# Minibinder design against a VOC domain-containing protein

The target was a VOC domain-containing protein from Actinomycetota, possibly a single domain of it.

Target sequence: MILPVRDPAASAAFYQRLGFRLGRSAAGLATVSLNWFWLEFVVGEPIPSTAALAIRAGDLKSLVDEFLDAGMDAHLVGELGPTGPGRIGIRLVDPDGYQLELFNS

Starting minibinder: SELKRRIEEAIDKGDEEEAIKLLRELIEEGDNQPFYEKLMRKLGAERFYKLMGHNGIEVRFFNQ

Computed backbone of the complex, before any changes:
């Protein structure tokens, strides 16, 4: 998935805090991967309304606590809680406004 | 590898349940990004994300 972003290196660093692994990194481009999924960040005008991503994560409370400890509470949307039947999650916003959900069910 | 060959064979036969089962095994082996990129090219993005979404990552496309 290709995402236009203001700063590819900053985007990669944000997703690395979520457990993504850094792939290729160059001027105006960065890639990260998580298991079978990968993102390509390219310099461009963000379009945050085009897609959303939901990721199963094992320890949501520890991740939320880490974000709060790092002063990244602006990236948390709402609180950890129900997001569907039998599904607990938290919504995040990345540096360019791309939204994602971390969930456990 | 044998697992990758069986996955492609299941996809070609339209046996989605077998493909999902074998992909779960492959994902547990670790990083296989060149193979996942191959599947993306073979299936296209929509079918690829639908197939892979049984394994803990969901991609939703929408306009707002």
């Amino acid at each position: 998935m290709i995402l236009p972003v203001r700063d590819p290196a900053a985007s990669a660093a944000f997703y690395q805090r979520l457990g993504f692994r850094l792939g290729r990194s160059a001027a105006g481009l960065a890639t990260v991967s998580l298991n079978w999924f990968w993102l390509e960040f390219v310099v461009g005008e963000p379009i945050p309304s085009t897609a959303a991503l939901a990721i199963r994560a094992g320890d949501l409370k520890s991740l939320v606590d880490e974000f709060l400890d790092a002063g990244m509470d602006a990236h948390l949307v709402g609180e950890l809680g129900p997001t569907g039947p039998g599904r607990i999650g938290i919504r995040l916003v990345d540096p360019d406004g791309y939204q994602l959900e971390l969930f456990n069910s | 590898s044998e697992l990758k060959r069986r996955i492609e064979e299941a996809i070609d036969k339209g046996d989605e349940e077998e493909a999902i089962k074998l992909l779960r095994e492959l994902i547990e082996e670790g990083d296989n990004q060149p193979f996942y990129e191959k599947l993306m090219r073979k299936l296209g993005a929509e079918r690829f994300y639908k197939l892979m979404g049984h394994n803990g990552i969901e991609v939703r496309f929408f306009n707002q």

All structures and binding outcomes here were predicted by computation, and none was measured.

1. The predicted binding outcome for I57L, compared with the starting design, was a wash. On the binder's strand, I57 had packed against target L34, W36, F37 and I55, and leucine kept all but L34. Binder I27 and V59 also lost some packing, and G56 lost its backbone hydrogen bond to target R56. This hydrophobic patch seemed to accept either aliphatic shape. The starting design remained the current lead.

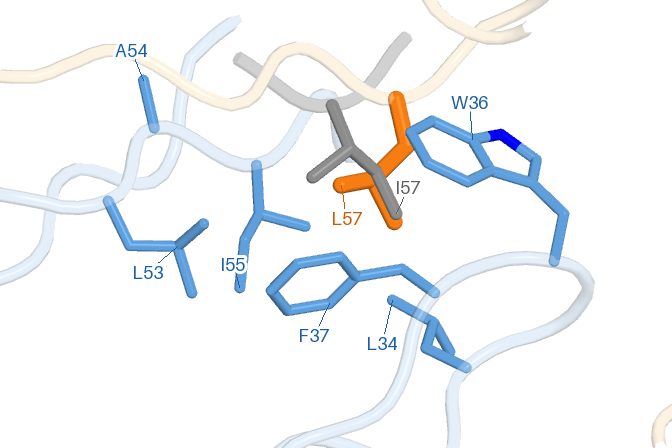
I57L near target L34, W36, F37 and I55, with the old side chain gray, the new one orange and target residues blue. These views use one predicted model apiece and draw its polar contacts as dashes; the text follows the consensus of the predictions, so the two can differ.

2. Together, F48Y, E58V, V59L and N63H were predicted to compromise affinity. The mutant had no reliable docked structure and was dropped. In the current lead, F48 packed on target W36 and W38, E58 formed a salt bridge with target R87, V59 lay against target M1 and F37, and N63 only grazed target S49. Losing the salt bridge or crowding the hydrophobic contacts may have hurt, but the effects could not be separated.

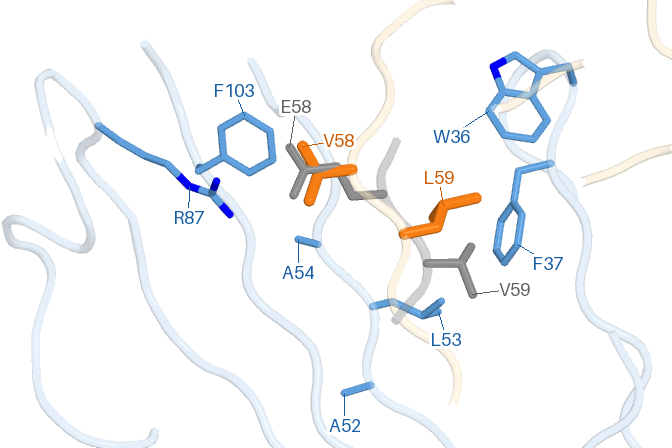
E58V and V59L near target F37, A54 and R87.

3. The binder with E37V and N55F was predicted to outbind the current lead by a wide margin, and replaced it. Position 37, in helix 3, still packed on target W38, now without a carboxylate beside the ring. Loop residue N55 had only brushed target W36, whereas F55 hydrogen-bonded to it through its backbone. Binder I27 stopped packing on target N35. A better fit around these tryptophans was a plausible cause, though neither substitution was tested alone.

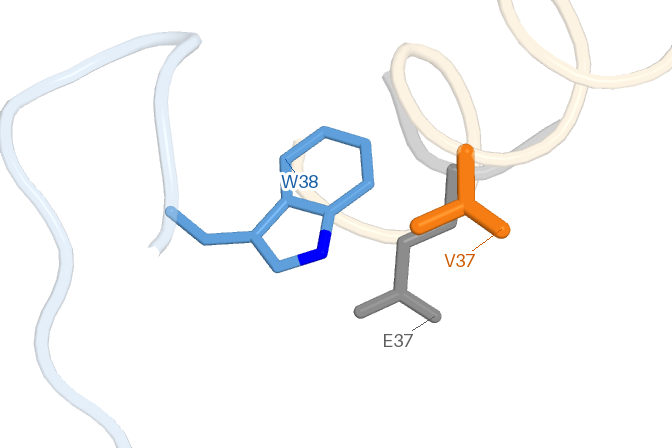
E37V beside target W38.

4. The computed binding call for I27L, M52Q, V59H and F61Q was a large loss. No dependable pose emerged, and the mutant was set aside. Binder I27 had made a backbone hydrogen bond to target N35, while M52 packed on target W36, V59 on M1 and F37, and F61 on M1 and A51. Putting polar groups into these largely nonpolar contacts probably carried a desolvation cost.

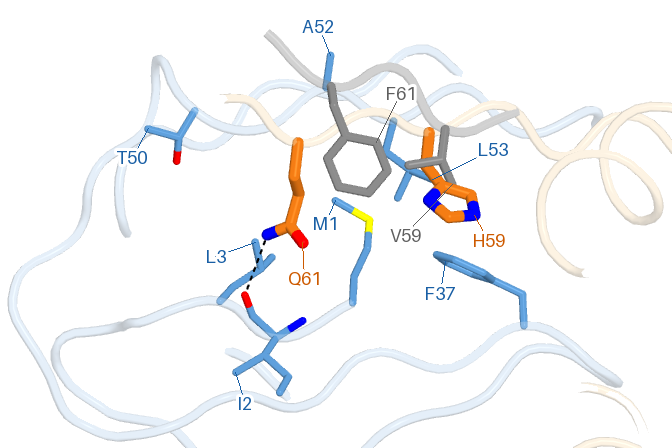
V59H and F61Q near target M1, F37 and A52.

5. The expected effect of Y36Q and R60Q on affinity was strongly detrimental. The mutant could not be placed with confidence and was not kept. Binder Y36, in helix 3, had packed on target W36, and R60 had paired with target A52 backbone to backbone. Glutamine can make that same backbone bond, so the missing aromatic ring was the likelier problem, although this pair could not establish it.

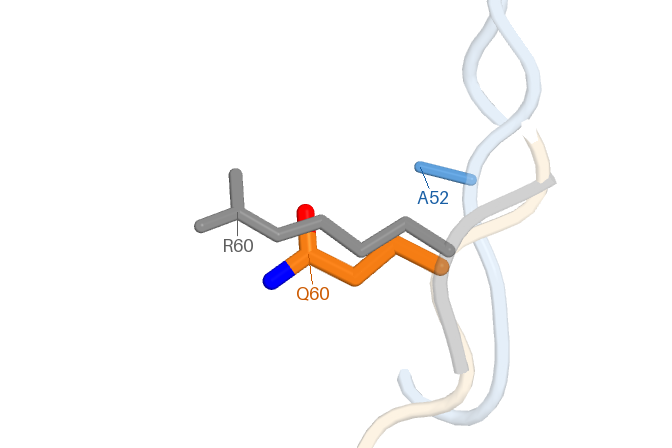
R60Q beside target A52.

6. For Q33L, F55N, R60Y and F61L, the predicted outcome against the current lead was a large loss. With no credible complex to inspect, the cause was unclear, and the set was discarded. The substitutions removed the Q33 side chain that hydrogen-bonded to the backbone of target N35, reverted position 55 beside target W36, put a bulky ring on the strand at target A52, and shrank the residue packing on target M1 and A51.

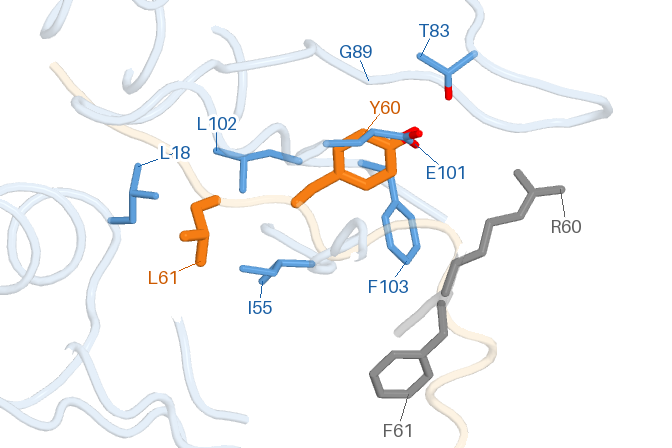
R60Y and F61L, with the mutant laid onto the earlier design's pose, near target I55, E101 and F103.

7. Q33L with V37K was predicted to boost affinity, and this mutant became the current lead. L33 traded the hydrogen bond to target N35 for packing on target W38, while K37 packed on W38 as valine had. Leucine suits an indole face, and lysine can lay its methylene chain along one while leaving its charge exposed. Either substitution could have supplied the gain.

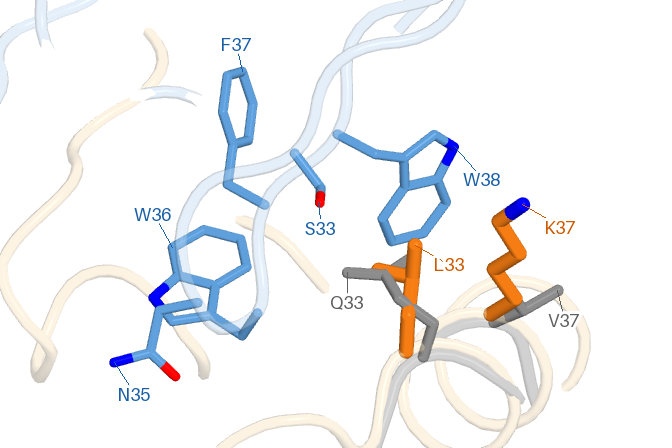
Q33L and V37K near target N35, W36 and W38.

8. The binder with F61L was predicted to outbind the current lead and was carried forward. The contacts did not explain this: F61 had packed on target A51, L61 only skimmed target M1, T50 and A51, and binder V59 lost its contact with M1. Since Q33L and F61L had now each appeared in an improved design, suspicion for the loss in mutant 6 shifted toward F55N or R60Y.

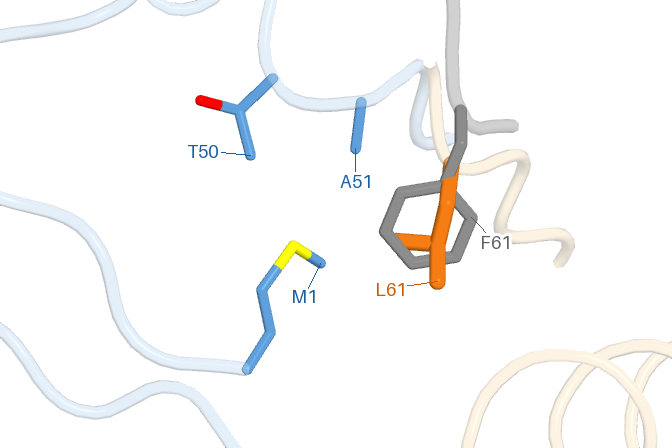
F61L near target M1, T50 and A51.

9. The modelled binding call for F48V and E58P was a large loss. The mutant found no convincing pose and was dropped. Valine removed the ring in helix 4 that had packed on target W36 and W38. E58 had paired with the backbone of target A54, formed the salt bridge to R87 and packed on F103. Proline has neither a charge nor an amide hydrogen, so it may have disrupted strand pairing as well as the bridge.

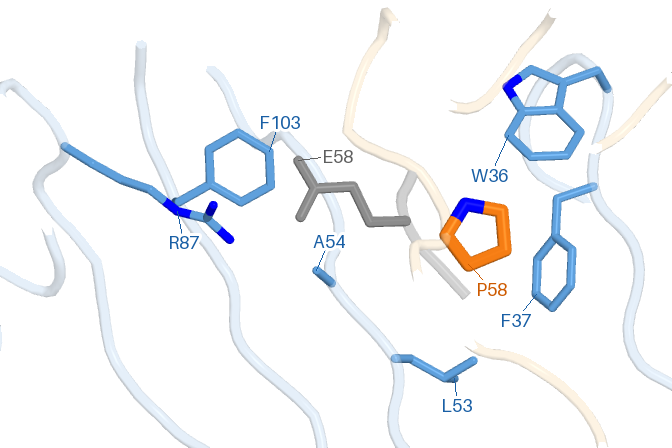
E58P near target A54, R87 and F103.

10. No effect on affinity was expected from E46R. Neither glutamate nor arginine at this helix 4 position made a lasting contact with the target, which probably explained why the charge reversal was tolerated. Binder V59 regained its packing on target M1, but the current lead stayed unchanged.

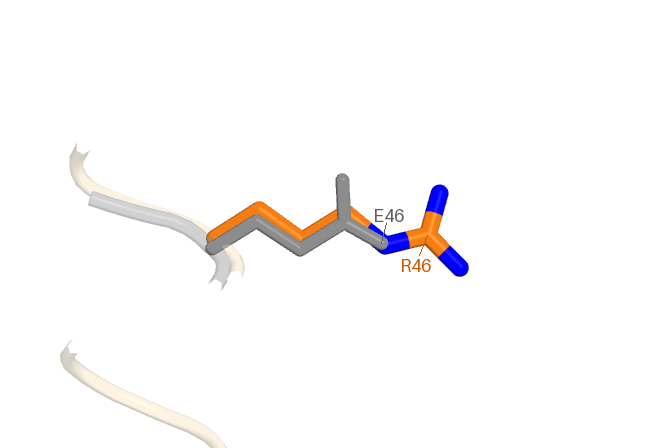
E46R, with no target residue close enough to be drawn.

11. Relative to the current lead, the predicted outcome for M52G and F62R was a large loss. M52 had packed on target W36, which glycine hardly reached, and binder F55 lost its hydrogen bond to the same residue. F62 had packed on target T50, A51 and A52 and paired with the T50 backbone, while arginine made only glancing contact. Both sites lost hydrophobic cover, and glycine may also have loosened helix 4. Neither substitution was kept.

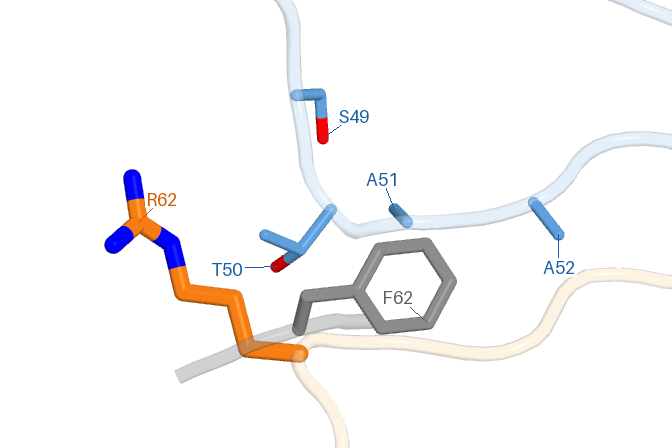
F62R near target T50, A51 and A52.

12. M52W, F55E, G56S and I57Y were predicted to compromise affinity severely. The mutant lacked a trustworthy pose and was discarded. Binder M52, F55 and I57 had all contacted target W36, and G56 had paired with the backbone of target R56. Larger rings, a new charge and a less flexible loop may have been more than this closely fitted region could accommodate.

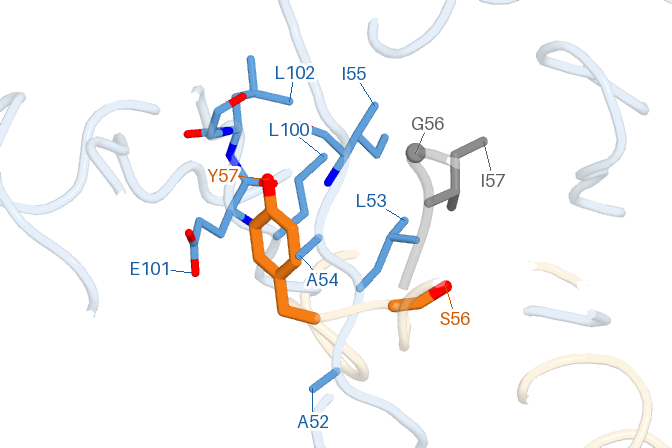
I57Y and G56S, with the mutant laid onto the earlier design's pose, near target L53, I55 and F103.

13. The binder with L33I, E46R, R60N and F62P was predicted to outbind the current lead and took its place. I33 kept leucine's packing on target S33 and W38 and added W36. R46 made no steady contact, N60 retained the backbone bond to target A52, and P62 kept only the packing on target T50. Elsewhere, binder M52 gained a backbone hydrogen bond to W36, and V59 packed on target M1 again. Fuller cover of W36 may have helped. E46R had been neutral alone, and the others could not be credited individually.

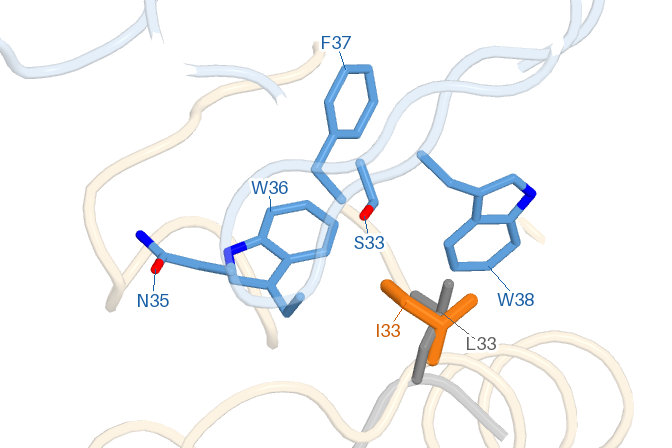
L33I near target S33, W36 and W38.

14. The computed binding call for I33H, Y36L, Y49F and F55Y was a large loss. No reliable complex was obtained, and the current lead was retained. Every replaced residue had contacted target W36, with I33 also reaching target S33 and W38, and Y49 reaching target F37. Reshaping so much of the surface around one tryptophan probably spoiled the fit, even though some swaps were conservative.

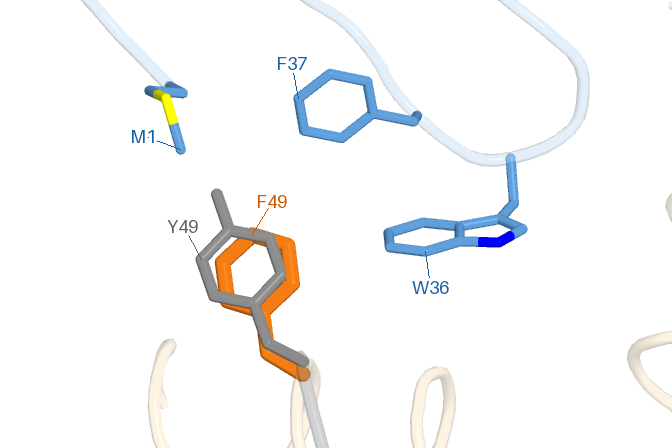
Y49F, with the mutant laid onto the earlier design's pose, near target M1, W36 and F37.

15. The expected effect of I33R on affinity was detrimental. Arginine still packed on target S33 and added a hydrogen bond to it, but gave up isoleucine's packing on target W36 and W38. Binder M52 also lost its hydrogen bond to W36. The new polar contact apparently did not make up for uncovering the tryptophans, so I33 stayed.

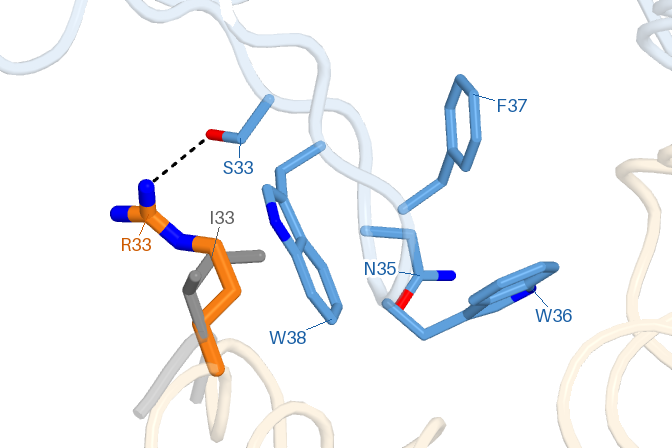
I33R near target S33, W36 and W38.

16. The predicted outcome for D31E, K37F, M40H and P62E, against the current lead, was a loss. Binder E31 preserved the salt bridge to target R21, and binder F37 and H40 still packed on target W38. However, E62 lacked proline's contact with target T50, and binder M52 lost its hydrogen bond to target W36. Those losses, or a poorer fit at W38, could have been responsible. The mutant was dropped.

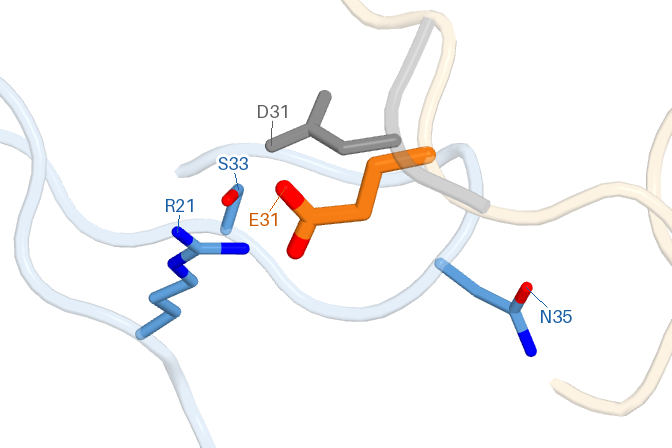
D31E near target R21, S33 and N35.

17. Y49H was predicted to compromise affinity severely and was not kept. Tyrosine in helix 4 had packed on target W36 and F37, and with histidine the binder had no well-defined pose. As a lone substitution, it suggested that a smaller, more polar ring could not fill this aromatic site.

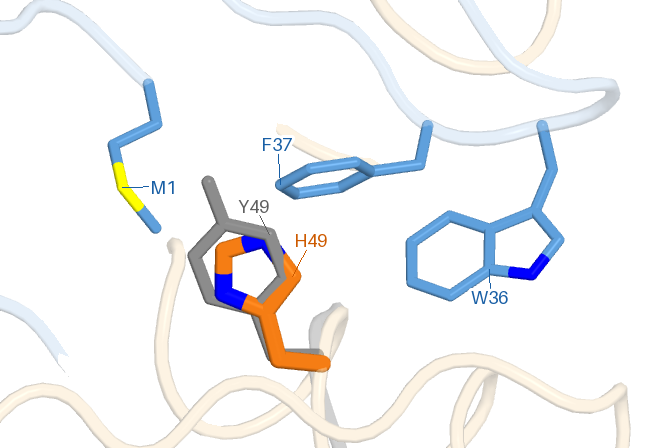
Y49H near target M1, W36 and F37.

18. The binder with P62V was predicted to underperform the current lead, so proline stayed. Valine kept the packing on target T50, added packing on A51 and restored the backbone bond to T50, while binder V59 lost contact with target M1. The added contacts did not account for the result. Proline's rigidity may have helped position the end of the strand.

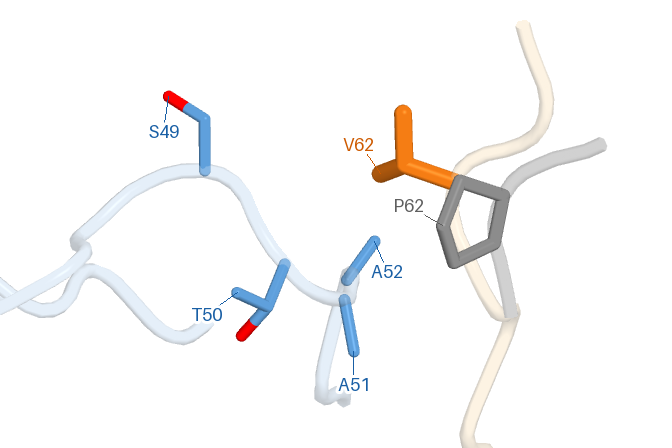
P62V near target T50, A51 and A52.

The best design overall was mutant 13, predicted to bind far better than the start through a confidently modelled interface. It carried Q33I, E37K, E46R, N55F, R60N, F61L and F62P.

Final sequence: SELKRRIEEAIDKGDEEEAIKLLRELIEEGDNIPFYKKLMRKLGARRFYKLMGHFGIEVNLPNQ

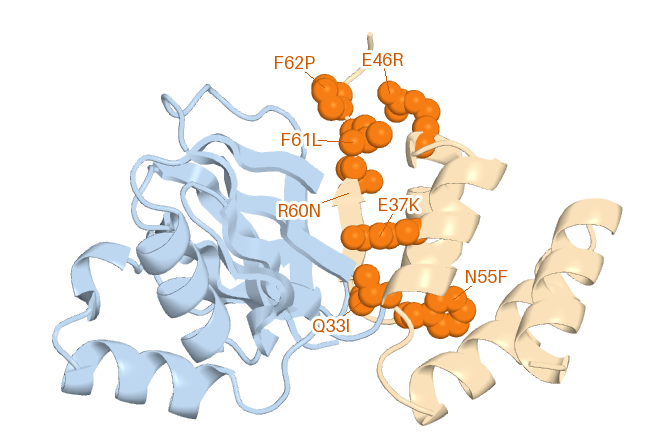
The final complex, with the target pale blue, the binder pale orange and side chains that differ from the start as orange spheres.

The predictions favored a binder that enclosed target W36, F37 and W38 in mostly hydrophobic side chains. Single substitutions supported isoleucine over arginine at binder position 33, tyrosine over histidine at 49, and either isoleucine or leucine at 57. Aromatic Y36 and F48, flexible M40 and M52, and K37 completed the packing, and the backbones of M52 and F55 hydrogen-bonded to target W36. Evidence for these residues came only from contacts and combined substitutions.

The favored design also paired binder G56, E58 and N60 with the backbone of target R56, A54 and A52, and set V59 against target M1 and F37. Acidic side chains at binder 31 and 58 met target R21 and R87. Beyond the strand, the predictions preferred leucine to phenylalanine at 61 and proline to valine at 62, while position 46 accepted either charge. They weighed against arginine at 33 and histidine at 49 and, less certainly, against stripping or enlarging the side chains around target W36 or putting proline within the paired strand.